User: The target is the ligase-associated DNA damage response endonuclease PdeM from a Saprospiraceae bacterium.

Target sequence: MERNSNQANLIHIINGQSLRLLSEKAILWEEEKALILADLHLGKISHFRKNGIAVPIDAEMENFERFSMLLLNNEVEVVYILGDLFHSHHNNQWHLFKNLLGQFSHVVFHLIIGNHDILPVEEYRAENLILHNDEFIIKGFIFTHFPIDSSAHFNICGHIHPGVKMVGKGRQSLRFPCYYISEKQLILPAFGAFTGLHIMEVNEKNSIYIVSENEVINLC

Starting minibinder: MKVIVSFDNGELLEVKDVDSISELMDWLDEVRVKHLKERGLDPEDYEVVNVEQGFGIIVVTIKKL

Co-folded model of the target and the binder:
């Protein structure tokens, strides 16, 4: 099944590797058949009750379903989760994640532990789940939760929840999540919906890809 | 995506399905001018900001500068 790559994703080449940036706020690393994502915040109750705005449908299940659909719709053999898999300590959310691991038993999941991923070690056990405390290095990349300064490897990370402010006609000021790519680092947008954004400085030396629900746009 | 536009006071103005960021930004300018002028308000005194997004929904507010 093929997606329209001109609207829903764009490829960025780093170290000869093809990183397909998805509007779903995850990366398909094509050569490795790998999915890379960060800051899933499974279990987050995503409701904002200001001014009678309609409540979104169950945000916990929606993020979980979005993740599952990426695995179903793409050829994925490996997943790298760059921290903050869960929003908080909830046994129900771990059981749901374990069910997903069982459904995709042919996929190997790497979790780089983030500041919110605090569960007893025995609960983090599954045959296709590998835990990393700080980092994982592969093919010139260093995967971390927090941004780091590495002289030896290109850093791919999360945590920041990067966004960009777009100024439009008539005093529009809209904020979108983005992939933020500098000389030695790529910061992923947060995968989980209804997260806050850290507005990044737009700089012509960086590659910035803003994302919407079904679109990825190279800003610079 | 589904766009929900309201005034700062919570008054619902419009709901629309849009297919791109470009369509969204063009339409929001039209919505801003239309609803402000209908109320005798100066469009130059108001801005348009998104306050939340996710799960196919973008919530936008027209608010006074």
């Amino acid at each position: 099944m093929e997606r329209n790559s001109n609207q829903a994703n764009l490829i960025h080449i780093i170290n000869g590797q093809s990183l397909r940036l998805l509007s779903e706020k995850a990366i398909l690393w094509e050569e490795e058949k790998a999915l890379i994502l960060a800051d899933l915040h499974l279990g987050k109750i995503s409701h904002f009750r200001k001014n009678g705005i309609a409540v979104p449908i169950d945000a916990e299940m929606e993020n979980f379903e979005r993740f599952s659909m990426l695995l179903l719709n793409n050829e994925v053999e490996v997943v790298y989760i760059l921290g903050d898999l869960f929003h908080s300590h909830h046994n129900n959310q771990w059981h749901l994640f374990k069910n997903l691991l069982g459904q995709f038993s042919h996929v190997v999941f790497h979790l780089i532990i983030g500041n919110h991923d605090i569960l007893p070690v025995e609960e983090y056990r599954a045959e296709n789940l590998i835990l990393h405390n700080d980092e994982f290095i592969i093919k010139g990349f260093i995967f971390t939760h927090f941004p780091i300064d590495s002289s030896a490897h290109f850093n791919i990370c999360g945590h920041i929840h990067p966004g960009v402010k777009m100024v439009g006609k008539g005093r529009q000021s809209l904020r979108f999540p983005c992939y933020y790519i500098s000389e030695k680092q790529l910061i992923l947008p947060a995968f989980g919906a209804f997260t806050g954004l850290h507005i990044m400085e737009v700089n012509e030396k960086n590659s910035i890809y803003i994302v919407s629900e079904n679109e990825v746009i190279n800003l610079c | 995506m589904k766009v929900i536009v309201s005034f700062d006071n919570g008054e619902l103005l419009e709901v629309k399905d849009v297919d791109s960021i470009s369509e969204l930004m063009d339409w929001l300018d039209e919505v801003r001018v239309k609803h402000l002028k209908e109320r005798g308000l100066d469009p130059e005194d108001y801005e348009v900001v998104n306050v939340e997004q996710g799960f196919g929904i973008i919530v936008v507010t027209i608010k006074k500068l």

How does the binder sit?

Model: Its helix rests Ile21, Leu24 and Leu28 on a hydrophobic patch around target Leu174 and Phe176. Its third strand pairs with target Arg171 and Ser173 through Val48, while its loop residue Phe55 lies against target Glu62, Ala193 and Phe194. All structures and effects here come from computational predictions of the interface, not from measurements.

User: What does Leu24Lys/Asp29Asn/Phe55Tyr do to the binder?

Model: It is predicted to weaken binding greatly, so the starting design remains the incumbent. No reliable pose emerges, leaving the cause uncertain. Putting charged Lys24 where leucine meets target Leu174 is one plausible problem.

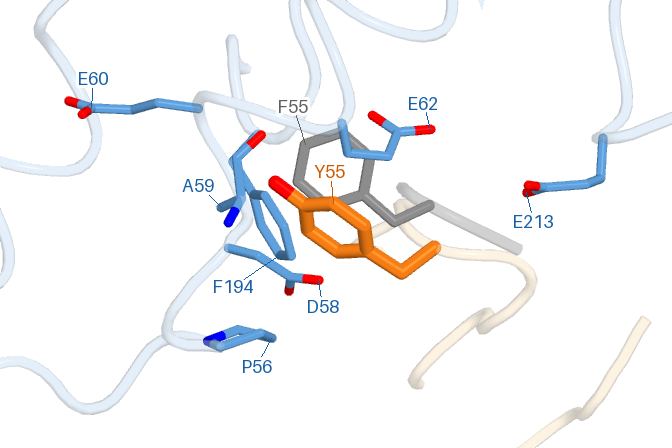
Phe55Tyr near target Glu62 and Phe194, with the old side chain gray, the new one orange and target residues blue. These views use one predicted model apiece and draw its polar contacts as dashes; the discussion ignores those that don't recur across predictions.

User: And Asp8Val/Phe55Val/Leu65Glu?

Model: A predicted loss. Glu65 gains a salt bridge to target Arg171, but Val55 no longer reaches target Ala59, Asn63 or Phe194, and binder Asp19 loses its backbone hydrogen bond. Position 8 stays off the interface.

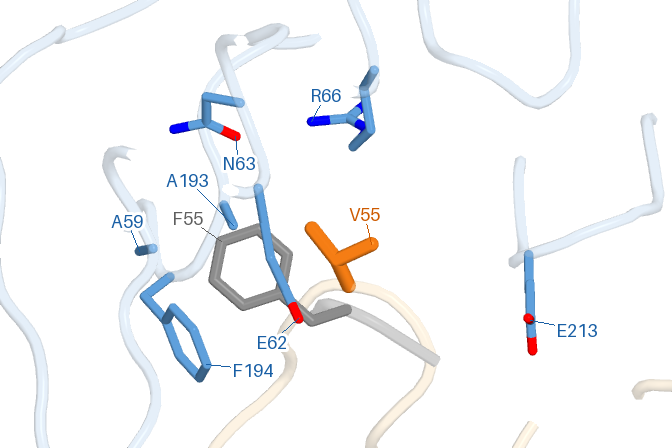
Phe55Val beside target Glu62, Arg66 and Ala193.

User: What about Asp19Gly/Arg32Phe?

Model: The modelled interface deteriorates sharply. Binder Arg32 hydrogen-bonds to the backbone of target Gly170, which phenylalanine's ring cannot do, and Phe32 finds no lasting contact. Gly19 switches its backbone bond from target Asn214 to Asn6. Either change could contribute.

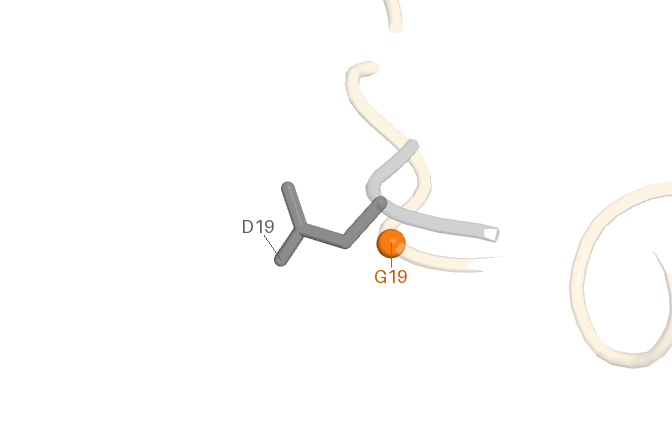
Asp19Gly, with no target residue close enough to draw.

User: How does Ser20Thr/Phe55Ala fare?

Model: It is predicted to improve binding and becomes the incumbent. Thr20, one methyl larger than serine, settles against target Glu215. Ala55 gives up much of the ring's reach but still meets target Glu62 and Phe194, and binder Asp26 gains a salt bridge to target Lys169. The ring seems dispensable, though neither swap is tested alone.

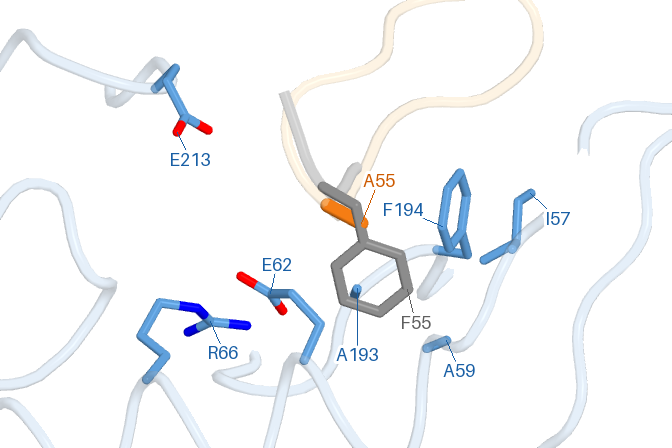
Phe55Ala beside target Glu62 and Phe194.

User: Building on that, Ile21Val/Leu24Phe?

Model: This is a poorer predicted binder. The shorter Val21 keeps target Phe176 but trades Ser212 for Ile217, while Phe24 meets the same target Leu174 and Phe176 as leucine. The original shapes may fit better, but the contacts give no clear explanation.

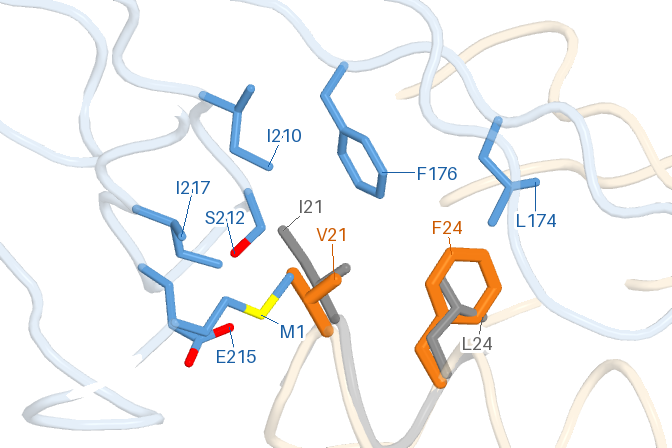
Ile21Val/Leu24Phe against target Leu174, Phe176 and Ile217.

User: What happens with Gln53Phe/Ala55Lys?

Model: A large predicted loss. Phe53 reaches target Phe48, Ile53 and Phe194, but glutamine's hydrogen bonds to the backbone of target Arg175 and Phe194 disappear. Lys55 touches target Glu62 without forming a salt bridge and leaves Phe194. Hydrophobic contact seems a poor replacement for those bonds.

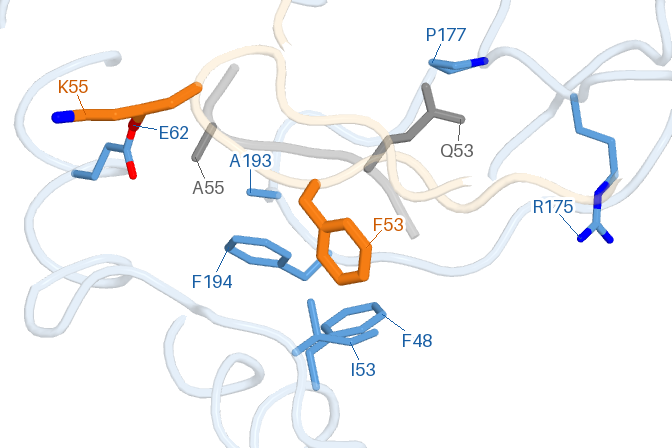
Gln53Phe/Ala55Lys near target Phe48, Glu62, Arg175 and Phe194.

User: And Met25Phe/Tyr46Gly?

Model: The pair is predicted to impair binding. Phe25 keeps methionine's backbone bond to target Gln172 and spreads across target Met166, Gly168, Leu174 and Phe176. However, the salt bridges from binder Asp26 to target Lys169 and binder Glu44 to target Arg171 vanish. Position 46 only grazes the target, but flexible glycine may loosen the binder's strand.

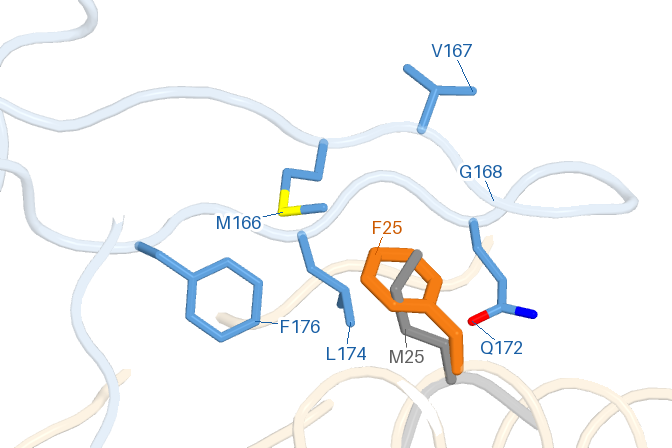
Met25Phe among target Met166, Gly168, Leu174 and Phe176.

User: What comes of Thr20His/Glu44Tyr/Tyr46Trp/Ile57Leu?

Model: The modelled interface deteriorates. His20 adds a hydrogen bond to target Glu215, and Leu57 moves from target Val55 to Phe48, Ile57 and Phe194. Trp46 stays peripheral. Neutral Tyr44 cannot keep the salt bridge to target Arg171, and contacts with target Lys169 also go, perhaps outweighing the additions.

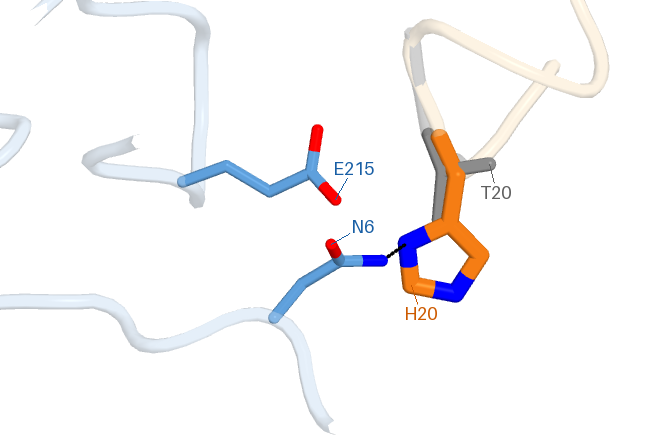
Thr20His near target Asn6 and Glu215.

User: How about Glu47Ala/Ile58Ala?

Model: Binding is predicted to weaken considerably, although both original side chains hardly reach the target. Elsewhere, binder Leu24 loses target Leu174, and binder Asn50 and Gln53 lose contacts with target Arg175. Alanine favors strands less than isoleucine does, so the binder's sheet may support its interface less well.

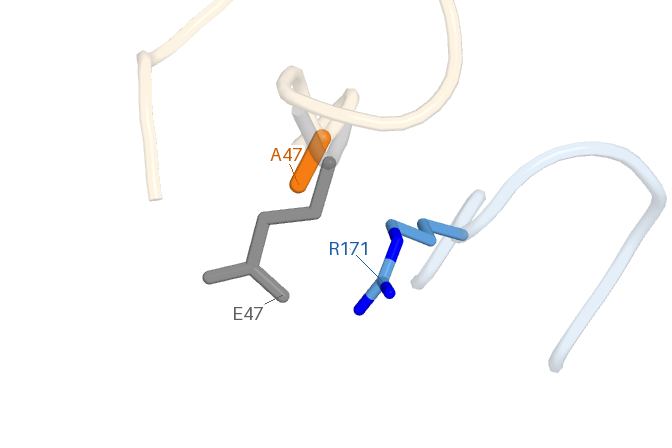
Glu47Ala beside target Arg171.

User: What does Ser6Met/Tyr46Asp/Val48Pro give?

Model: A far poorer predicted binder, with no trustworthy pose. In the incumbent, Val48 pairs backbone to backbone with target Arg171 and Ser173. Proline lacks the amide hydrogen that full pairing needs, making it a likely culprit, though the other swaps may contribute.

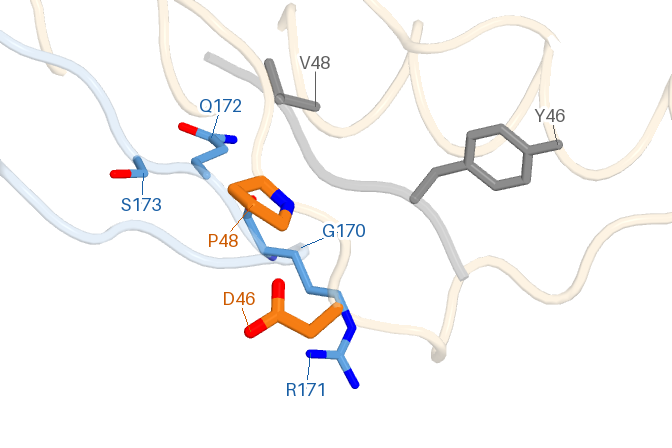
Val48Pro/Tyr46Asp laid onto the earlier design's pose, beside target Arg171 and Ser173.

User: And Met25Phe/Val51Thr/Glu52Asp?

Model: This set is predicted to strengthen binding and takes over as incumbent. Phe25 again covers target Met166, Gly168, Leu174 and Phe176, a largely nonpolar surface suited to a flat ring. Thr51 only brushes target Arg175, and Asp52 keeps target Phe48. Contacts with target Lys169 go, so they appear expendable. The earlier round with Phe25 may have suffered from Tyr46Gly, but the ring's own effect is not isolated.

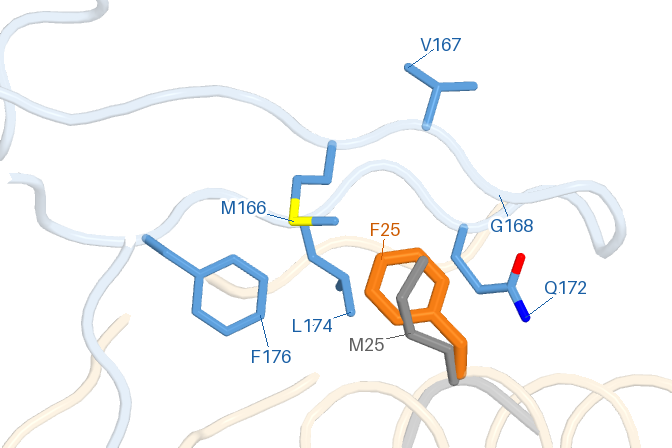
Met25Phe against target Met166, Gln172, Leu174 and Phe176.

User: From there, Leu12Tyr/Leu28Val/Val48Pro/Ala55Glu?

Model: The predicted loss is large. Pro48 keeps the backbone bond to target Ser173 but loses the one to Arg171. The shorter Val28 slips from target Leu174 to Gln172, and Glu55 brings a negative charge close to target Glu62. Any of these could hurt, while Tyr12 stays at the margin.

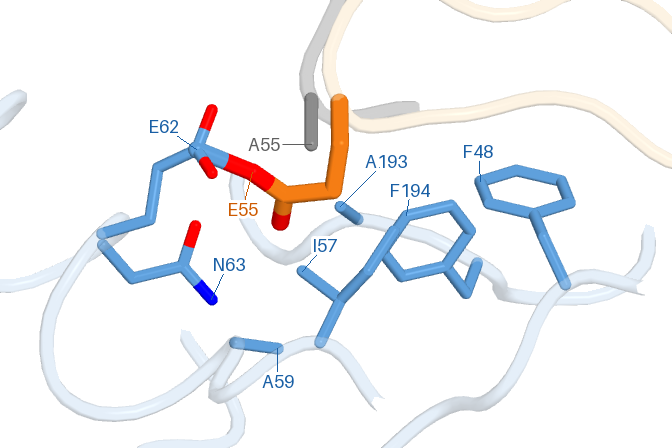
Ala55Glu near target Ile57, Glu62 and Phe194.

User: What about Ser22Lys/Trp27Tyr/Ile58Met/Val59Gln?

Model: The modelled interface improves, and this becomes the incumbent. Where Val59 only skims target Phe48, the longer, polar Gln59 rests on it and hydrogen-bonds to the backbone of target Arg49. Binder Glu47 also settles on target Arg171. Lys22 and Tyr27 make no lasting target contact and Met58 very little, so Gln59 is the most visible candidate, though indirect effects are possible.

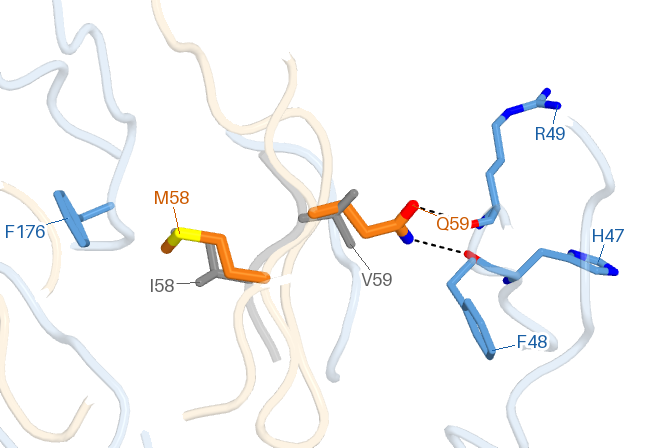
Val59Gln/Ile58Met near target Phe48, Arg49 and Phe176.

User: How does Phe25Leu/Leu28Val/Glu44Ala/Asp52Val do?

Model: It is predicted to impair binding severely. Leu25 keeps target Leu174 but leaves Met166, Gly168 and Phe176, and Val28 nearly loses Leu174. Ala44 removes the salt bridge to target Arg171. Val52 adds target Phe48, apparently too little to compensate.

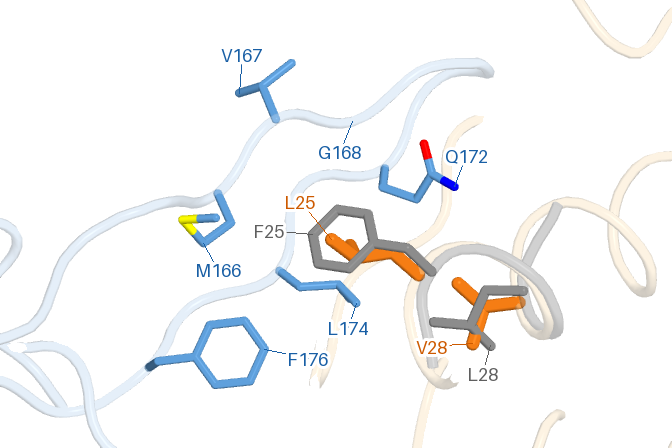
Phe25Leu/Leu28Val near target Met166, Leu174 and Phe176.

User: And Phe25Leu/Asp29Ala/Ala55Gly?

Model: Predicted binding falls steeply. Leu25 now holds only target Gln172, Ala29 leaves target Gly170, and Gly55, with no side chain, gives up target Glu62 and Phe194. All three swaps shrink the contact surface, which may explain the result.

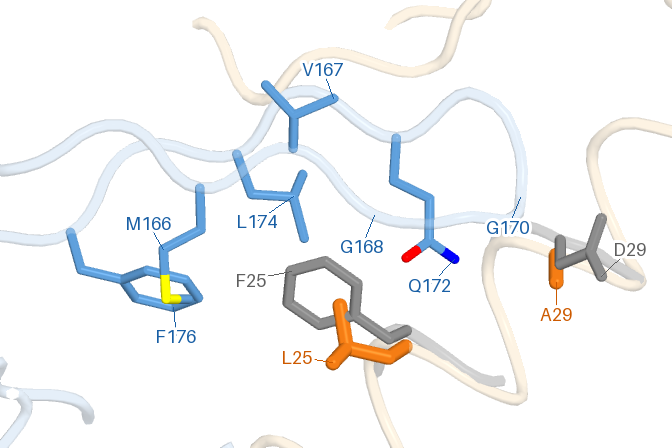
Phe25Leu/Asp29Ala near target Gly170, Gln172 and Leu174.

User: What does Glu44Arg/Glu47Ile/Asn50Gln/Gln59Glu do?

Model: It makes a much poorer predicted binder. Arg44 replaces the salt bridge to target Arg171 with a backbone bond and a like charge, while Ile47 keeps touching Arg171 but removes another acid. Glu59 trades its bond to target Arg49 for a salt bridge to Lys50. Gln50 still bonds to target Arg175, but its extra length may shift the strand, since binder Gln53 loses both hydrogen bonds.

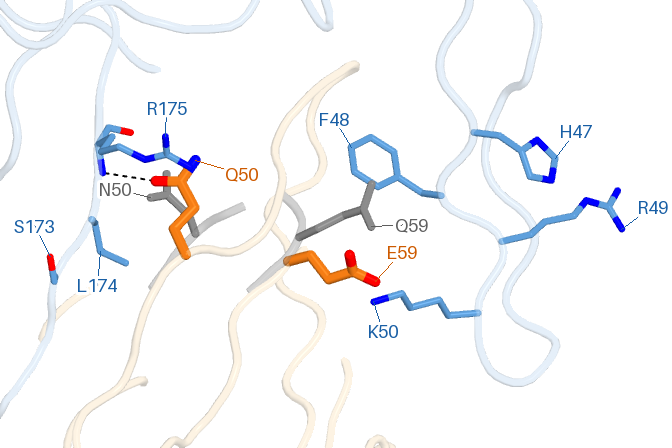
Asn50Gln/Gln59Glu near target Arg49, Lys50, Ser173 and Arg175.

User: Which design comes out best, and what does this target want?

Model: The incumbent carrying Thr20, Lys22, Phe25, Tyr27, Thr51, Asp52, Ala55, Met58 and Gln59 is a far better predicted binder than the start, with a confidently modelled interface.

Final sequence: MKVIVSFDNGELLEVKDVDTIKELFDYLDEVRVKHLKERGLDPEDYEVVNTDQGAGIMQVTIKKL

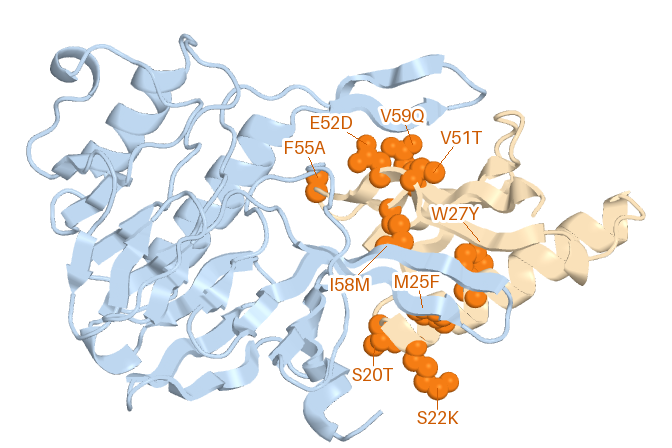
The final complex, with the target pale blue, the binder pale orange and side chains that differ from the start as orange spheres.

Because the swaps come in groups, individual preferences are inferences. The predictions favor a full hydrophobic helix face, with binder Ile21, Leu24, Phe25 and Leu28 covering the patch around target Met166, Leu174 and Phe176. They also favor hydrogen bonds to the target's backbone: binder Val48 pairing with Arg171 and Ser173, Asn50 and Gln53 bonding to Arg175, Arg32 to Gly170, and Gln59 to Arg49. An acid at binder position 44 suits target Arg171, threonine at 20 sits against target Glu215, and alanine at 55 fits beside target Glu62 and Phe194.

The predictions disfavor designs with proline at binder position 48, smaller side chains or a buried charge on the helix face, aromatic rings replacing the hydrogen-bonding residues at 32 and 53, or a charge or glycine at 55.